Nanobody edits against an IDEAL domain protein

A phenylalanine on a strand was the only aromatic residue of this site, which also took in one face of a helix and nearby loops. The target was an IDEAL domain-containing protein from Bacillales, possibly a single domain of it, and the binder was a nanobody. All structures and changes in binding came from computation, not experiment.

Target: MKAKIQLTNNVQNQEIARKIKQSNQGKNNLLDISFEKDLSKIFFEGEYIWIPDKSWFSNDMLIEGYAKEDDDGYEIRPKDKGKTINLHLDAELVAELNEIRNHVMSKTQHDIILDLFKKGLDQYNKENR

Starting nanobody: QVQLQESGGGLVQSGGSLRLSCAASRNISNNFQVGWYRQAPGNQRELVASILSEDFISYVDSVKGRFTISRDIAENTVYLQMNSLNPEDTAVYYCKGVFLGYDDNTSYWGKGTQVTVSS

The predicted pose of the binder on its target:
Amino acid sequence: MKAKIQLTNNVQNQEIARKIKQSNQGKNNLLDISFEKDLSKIFFEGEYIWIPDKSWFSNDMLIEGYAKEDDDGYEIRPKDKGKTINLHLDAELVAELNEIRNHVMSKTQHDIILDLFKKGLDQYNKENR
Amino acid sequence: QVQLQESGGGLVQSGGSLRLSCAASRNISNNFQVGWYRQAPGNQRELVASILSEDFISYVDSVKGRFTISRDIAENTVYLQMNSLNPEDTAVYYCKGVFLGYDDNTSYWGKGTQVTVSS
Repeated sequence: MKAKIQLTNNVQNQEIARKIKQSNQGKNNLLDISFEKDLSKIFFEGEYIWIPDKSWFSNDMLIEGYAKEDDDGYEIRPKDKGKTINLHLDAELVAELNEIRNHVMSKTQHDIILDLFKKGLDQYNKENR
Repeated sequence: QVQLQESGGGLVQSGGSLRLSCAASRNISNNFQVGWYRQAPGNQRELVASILSEDFISYVDSVKGRFTISRDIAENTVYLQMNSLNPEDTAVYYCKGVFLGYDDNTSYWGKGTQVTVSS
């Protein structure tokens, strides 16, 4: 899978596209560049795509993948198929999970677990950066 | 108003080469994109290659490694070098020029040039 972005092909976005290409070349990340059949849109594809300015992340830029915000911009990564991971939760953890479900009645167990996992990753990264 | 004139088509044997030219009546700039298209009988016109600048060149998979698009700003001309031709490349080849604008793009088509590849 490759990360993809799409831009409308106009004068404003040509400058943005040039800077995206240049900044990714500076990271040794050569992007594949292609155009819509009628030349109305520009497509970039790569293992990842670095967007060097947060202000360019707008409605006119369409993304195939997911964006990870960084201090200076966005890193667009491919959307993976995902992976099912089987975990055995002991009785104490199940009880805590059920208590959370009682407070967040609009969310499924699956969504609650994902939310907790993401928060744990965020905390880990703060402590280890 | 912009005029585009293709030239360089013709009859060539399989494995041969041709160089197409697309001459523009105005100066080529980084805001003027050219696409080469081809249309075989009974098919839709398909994009083959495009160039906006040295940094923005693209090809469809079926011609990668065989076709090379380039431009000469001083001569206001875009070229398509076609090598290792095979009969499936037989088509009318058109150039399309697009002047990029902030609000609107303006596009122009050439009249086309026939390429015939014999087996």

Residues are numbered sequentially along each chain, not by an antibody scheme. Every edit was to the nanobody.

1. L52A shortened a CDR2 leucine that lay against Gln14 on the target's helix. The modelled interaction got stronger, and this became the running best. Ala52 only grazed Gln14 and Arg18, but the binder's Gln33 gained a hydrogen bond to Gln14 and its Phe56 packed there too. Removing bulk probably let these neighbours settle closer.

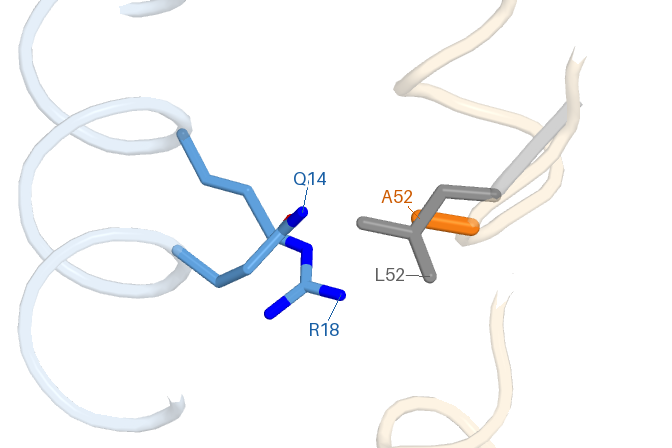
L52A near target Gln14 and Arg18, with the old side chain gray, the new one orange and target residues blue. Dashes in these pictures mark polar contacts in a single prediction; only those that persist from model to model count as bonds in the text.

2. S58Y and K96S replaced two hydrogen-bonding residues: Ser58 in CDR2 bonded to the backbone of target Ile33 and touched Phe35, while Lys96 in CDR3 bonded to the backbone of Asp38. The pair scored far below the running best. No reliable binding mode emerged, so crowding by tyrosine and loss of the lysine's bond both remained possible causes.

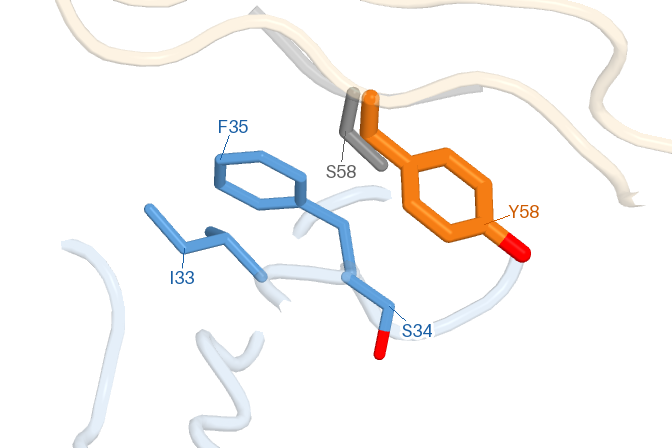
S58Y overlaid on the earlier pose, beside target Ile33, Ser34 and Phe35.

3. L100W enlarged a CDR3 residue resting on target Asn9 and Gln14. Predicted affinity was much lower, and the complex could not be placed with confidence. The indole was probably too large for the space where the target's loop met its helix.

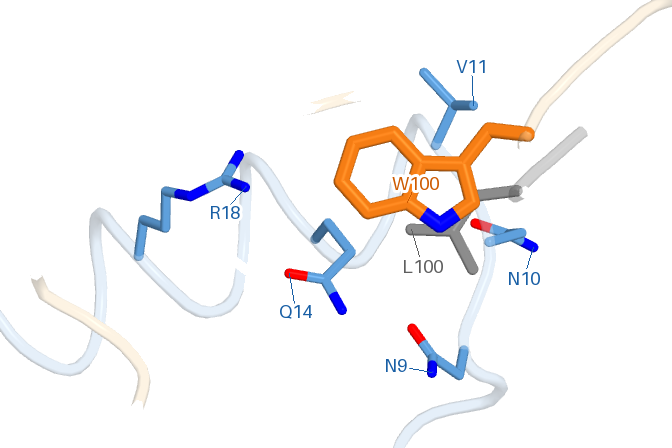
L100W overlaid on the earlier pose, near target Asn9, Val11 and Gln14.

4. Q33R, F56N and S58K came together. Gln33 in CDR1 hydrogen-bonded to target Asn9 and Gln14, Phe56 lay among helix and strand residues including Ala17, Ile33 and Phe35, and Ser58 met the strand. The combination was computed to be highly unfavorable and gave no dependable pose. Charged and polar groups may have suited this partly hydrophobic patch poorly, though no single edit could be blamed.

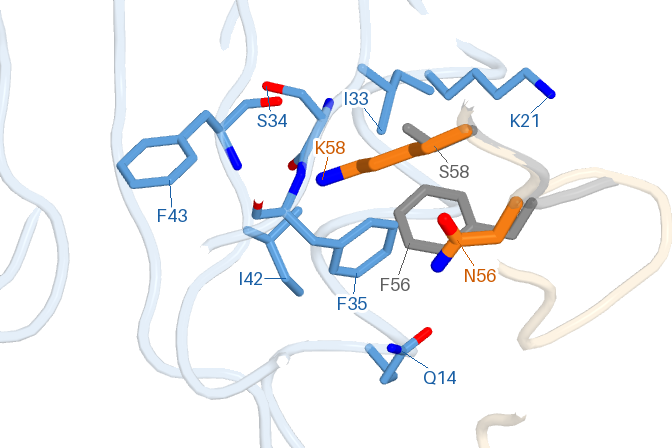
F56N and S58K overlaid on the earlier pose, near target Gln14, Ile33 and Phe35.

5. S53G removed a CDR2 side chain that just brushed target Arg18. Predicted binding was essentially unchanged, and the edit was not kept. Glycine brushed Arg18 as well, suggesting that the serine had contributed little.

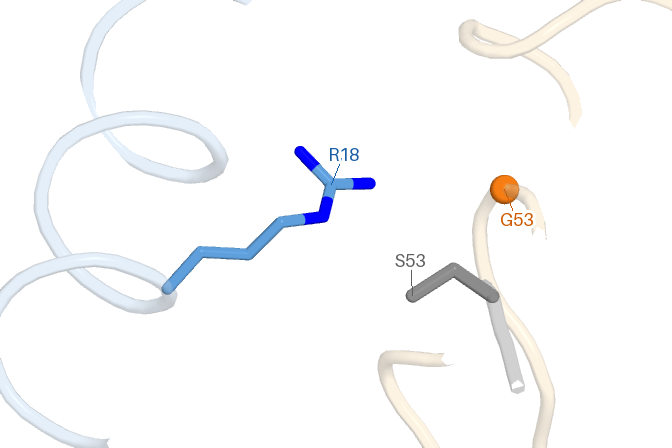
S53G beside target Arg18.

6. A52I put a branched side chain where alanine skimmed target Gln14 and Arg18. It was predicted to impair binding severely, leaving the pose uncertain. Leucine had been accommodated here, so isoleucine's branching next to the backbone may have mattered as well as its size.

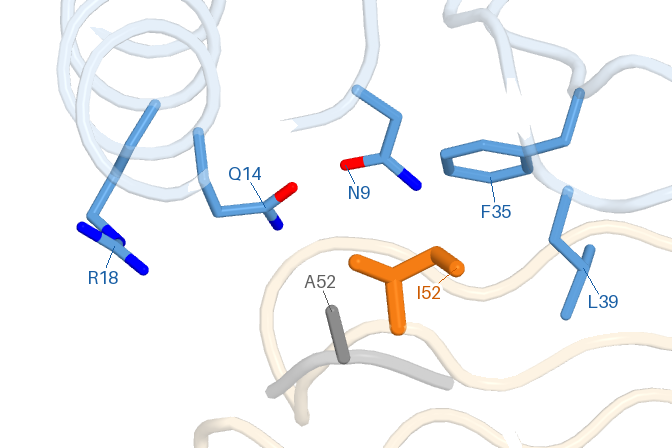
A52I near target Gln14, Arg18 and Phe35.

7. N30S, at a CDR1 residue whose backbone hydrogen-bonded to target Arg18, was paired with A52I at the alanine near Gln14. This variant fell far below the running best in the predictions and lacked a convincing pose. Ile52 had done the same alone, so little could be learned about Ser30.

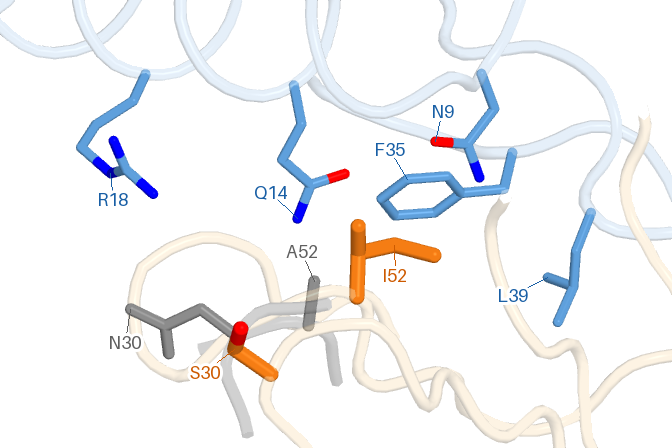
A52I and N30S, with target Gln14, Arg18 and Phe35.

8. F56L trimmed the CDR2 ring that touched the target's Gln14, Ala17, Arg18, Ile33, Phe35, Ile42 and Phe44. Predicted affinity was higher, and the edit was carried forward. Leu56 packed only on Ala17 and Arg18, while the binder's Ser50 now reached Phe35. A smaller hydrophobe may have let CDR2 sit more comfortably, despite touching less.

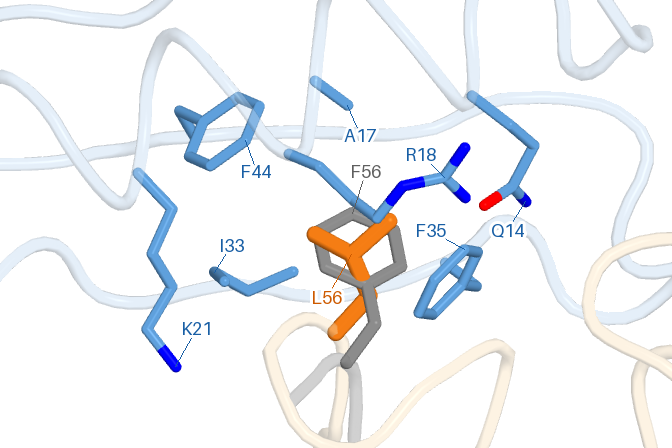
F56L among target Ala17, Arg18, Ile33 and Phe35.

9. D55N neutralized a CDR2 aspartate that hydrogen-bonded to target Gln22 and, through its backbone, to Lys21. The modelled interaction got weaker. Asn55 kept the backbone bond but lost Gln22, and giving up a negative charge near Arg18 and Lys21 probably added to the cost.

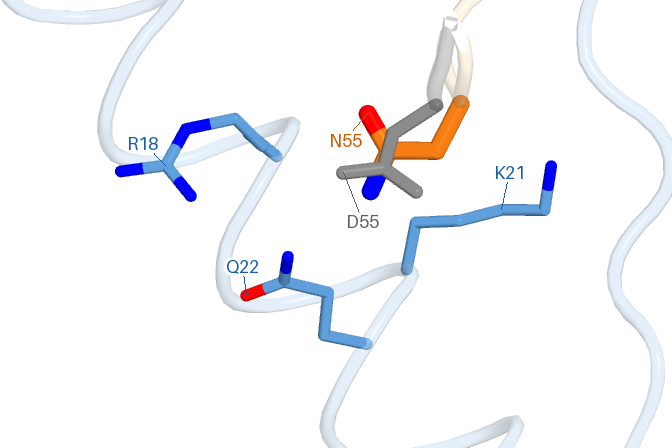
D55N beside target Arg18, Lys21 and Gln22.

10. S58L made the serine against target Phe35 larger and hydrophobic. The result scored far below the running best. Leu58 covered Ile33, Ser34 and Phe35, but the binder's Ser50, Asp55 and Leu56 lost contacts with Phe35, Gln22 and Ala17, respectively. Extra bulk at the strand seemed to pull CDR2 away from the helix.

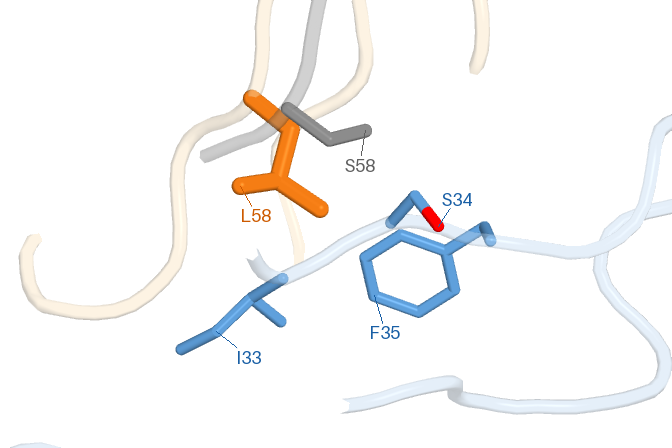
S58L against target Ile33, Ser34 and Phe35.

11. L100I and Y102S changed CDR3, where Leu100 touched target Asn9 and Gln14 and Tyr102 touched Val11. Together they were predicted to improve binding and became the running best. Ile100 lay along Asn9, Asn10 and Val11, Ser102 made no lasting contact, and the binder's Gly101 lost its backbone bond to Val11. Isoleucine may have fitted this stretch better, but the two edits were never separated.

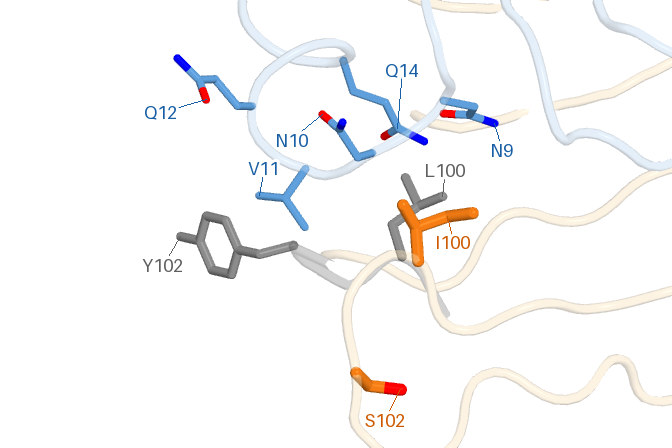
L100I and Y102S near target Asn9, Asn10, Val11 and Gln14.

12. L56F restored the ring where leucine now touched target Gln14, Ala17, Ile33 and Phe35. The reversal was computed to be unfavorable. Phe56 reached Ile42 and Phe44 again but gave up Gln14. As in trial 8, leucine's fit seemed to matter more than the ring's reach.

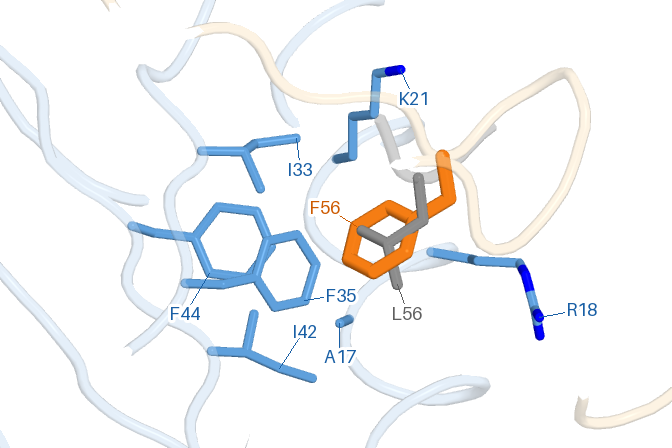
L56F among target Ala17, Ile33, Phe35, Ile42 and Phe44.

13. S53D, D55N and F99E were combined. Ser53 and the CDR3 residue Phe99 had no persistent target contact, while Asp55 touched Arg18 and made its backbone bond to Lys21. Predicted affinity rose, and all three were kept. Asp53 formed a salt bridge with Arg18, Asn55 held the Lys21 bond, Glu99 had no steady partner, and the Gly101 bond to target Val11 returned. Since D55N alone had been unfavorable, the new salt bridge plausibly more than repaid the lost charge, though it was not tested alone.

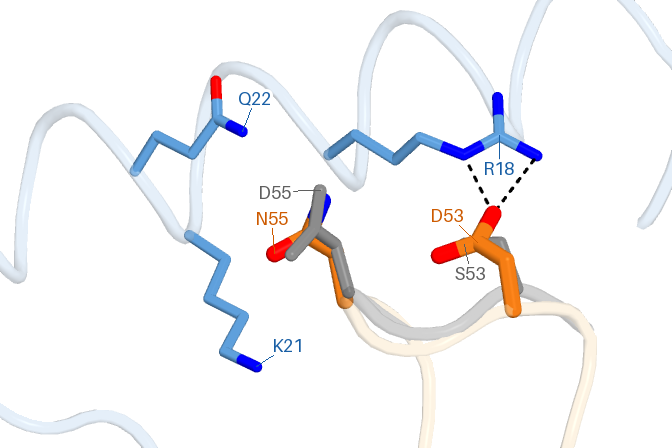
D55N and S53D beside target Arg18, Lys21 and Gln22.

14. E54L altered a CDR2 glutamate that grazed target Lys21, and N105S shortened a CDR3 asparagine bonded to the backbone of Asn9. The variant scored below the running best. Leu54 still only grazed Lys21, and Ser105 lost its hold on the target. Either the missing bond or the missing negative charge could have been responsible.

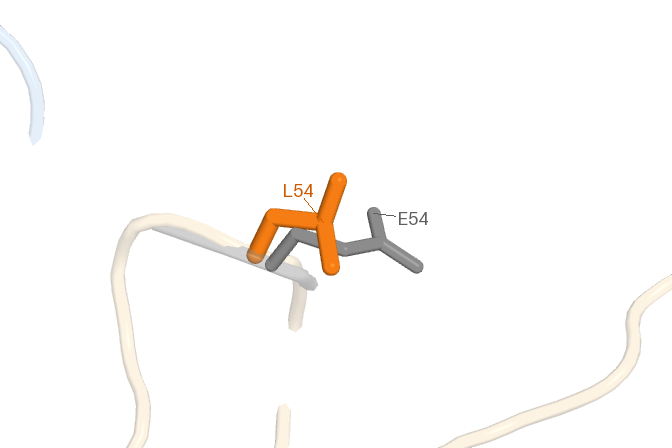
E54L, with no target residue close enough to be drawn.

15. S50I enlarged a CDR2 serine in faint contact with target Phe35 and Leu39. The modelled interaction got much weaker, with no trustworthy pose. Hydrophobic as those neighbours were, there was probably no room for isoleucine.

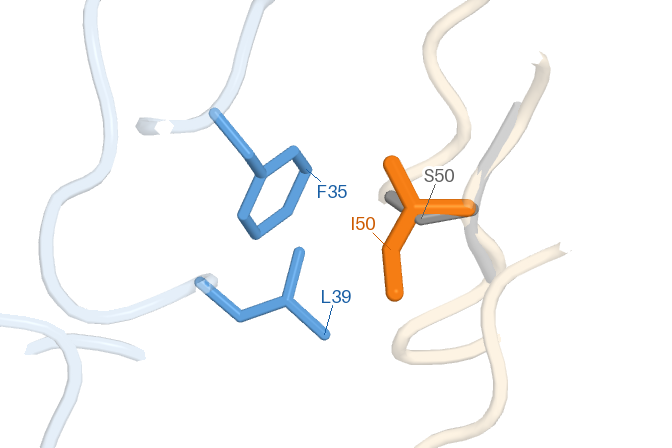
S50I beside target Phe35 and Leu39.

16. D53F, V98I and I100T changed the aspartate paired with target Arg18, the CDR3 valine on Leu39, and the isoleucine spanning Asn9 to Gln14. They were predicted to impair binding greatly, and no pose could be assigned reliably. Phenylalanine could not keep the salt bridge, but altered CDR3 packing may also have contributed.

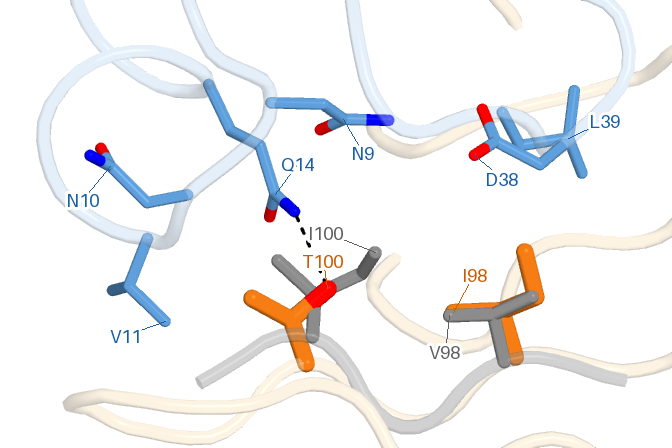
I100T and V98I near target Asn9, Val11, Gln14 and Leu39.

17. S50T and S58N modestly enlarged two serines, the first skimming target Phe35 and Leu39 and the second resting on Phe35. Predicted affinity was lower. Thr50 packed on Phe35 and Leu39, and Asn58 spread over Ile33, Ser34 and Phe35. Added contact again brought no benefit, consistent with tight space over the strand.

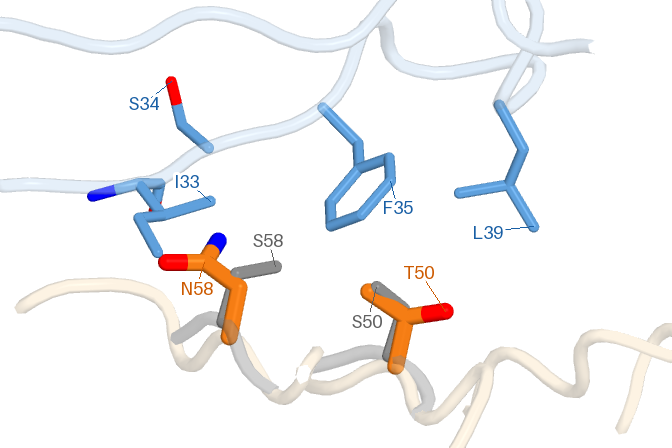
S58N and S50T against target Ile33, Ser34, Phe35 and Leu39.

The best design came from trial 13 and carried L52A, S53D, D55N, F56L, F99E, L100I and Y102S. It scored far above the start, with a confidently predicted interface.

Final nanobody: QVQLQESGGGLVQSGGSLRLSCAASRNISNNFQVGWYRQAPGNQRELVASIADENLISYVDSVKGRFTISRDIAENTVYLQMNSLNPEDTAVYYCKGVEIGSDDNTSYWGKGTQVTVSS

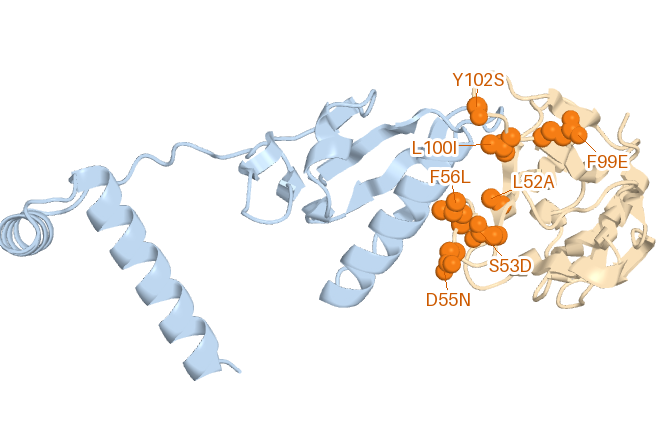
The final complex, with the target pale blue, the binder pale orange and side chains that differ from the start as orange spheres.

Against this target, the predictions favored a compact CDR2: alanine at binder position 52, leucine at 56 against the helix, and serines at 50 and 58 over Phe35. They favored an acidic residue near the target's Arg18 and Lys21, in the best design Asp53, and a medium aliphatic side chain at 100 along Asn9 to Gln14.

The rest of the modelled interface used binder residues that were retained and never tested singly. Gln33 hydrogen-bonded to target Asn9 and Gln14, while Leu47 and Val98 packed on Leu39. Tyr37, Lys96, Gly101 and Asn105 bonded to the target's backbone at Lys37, Asp38, Val11 and Asn9, respectively, and the backbone of Arg45 also bonded to Lys37. The predictions argued against added bulk at 50, 52 and 58, phenylalanine at 56, tryptophan at 100, and removing CDR2's negative charge without replacing it.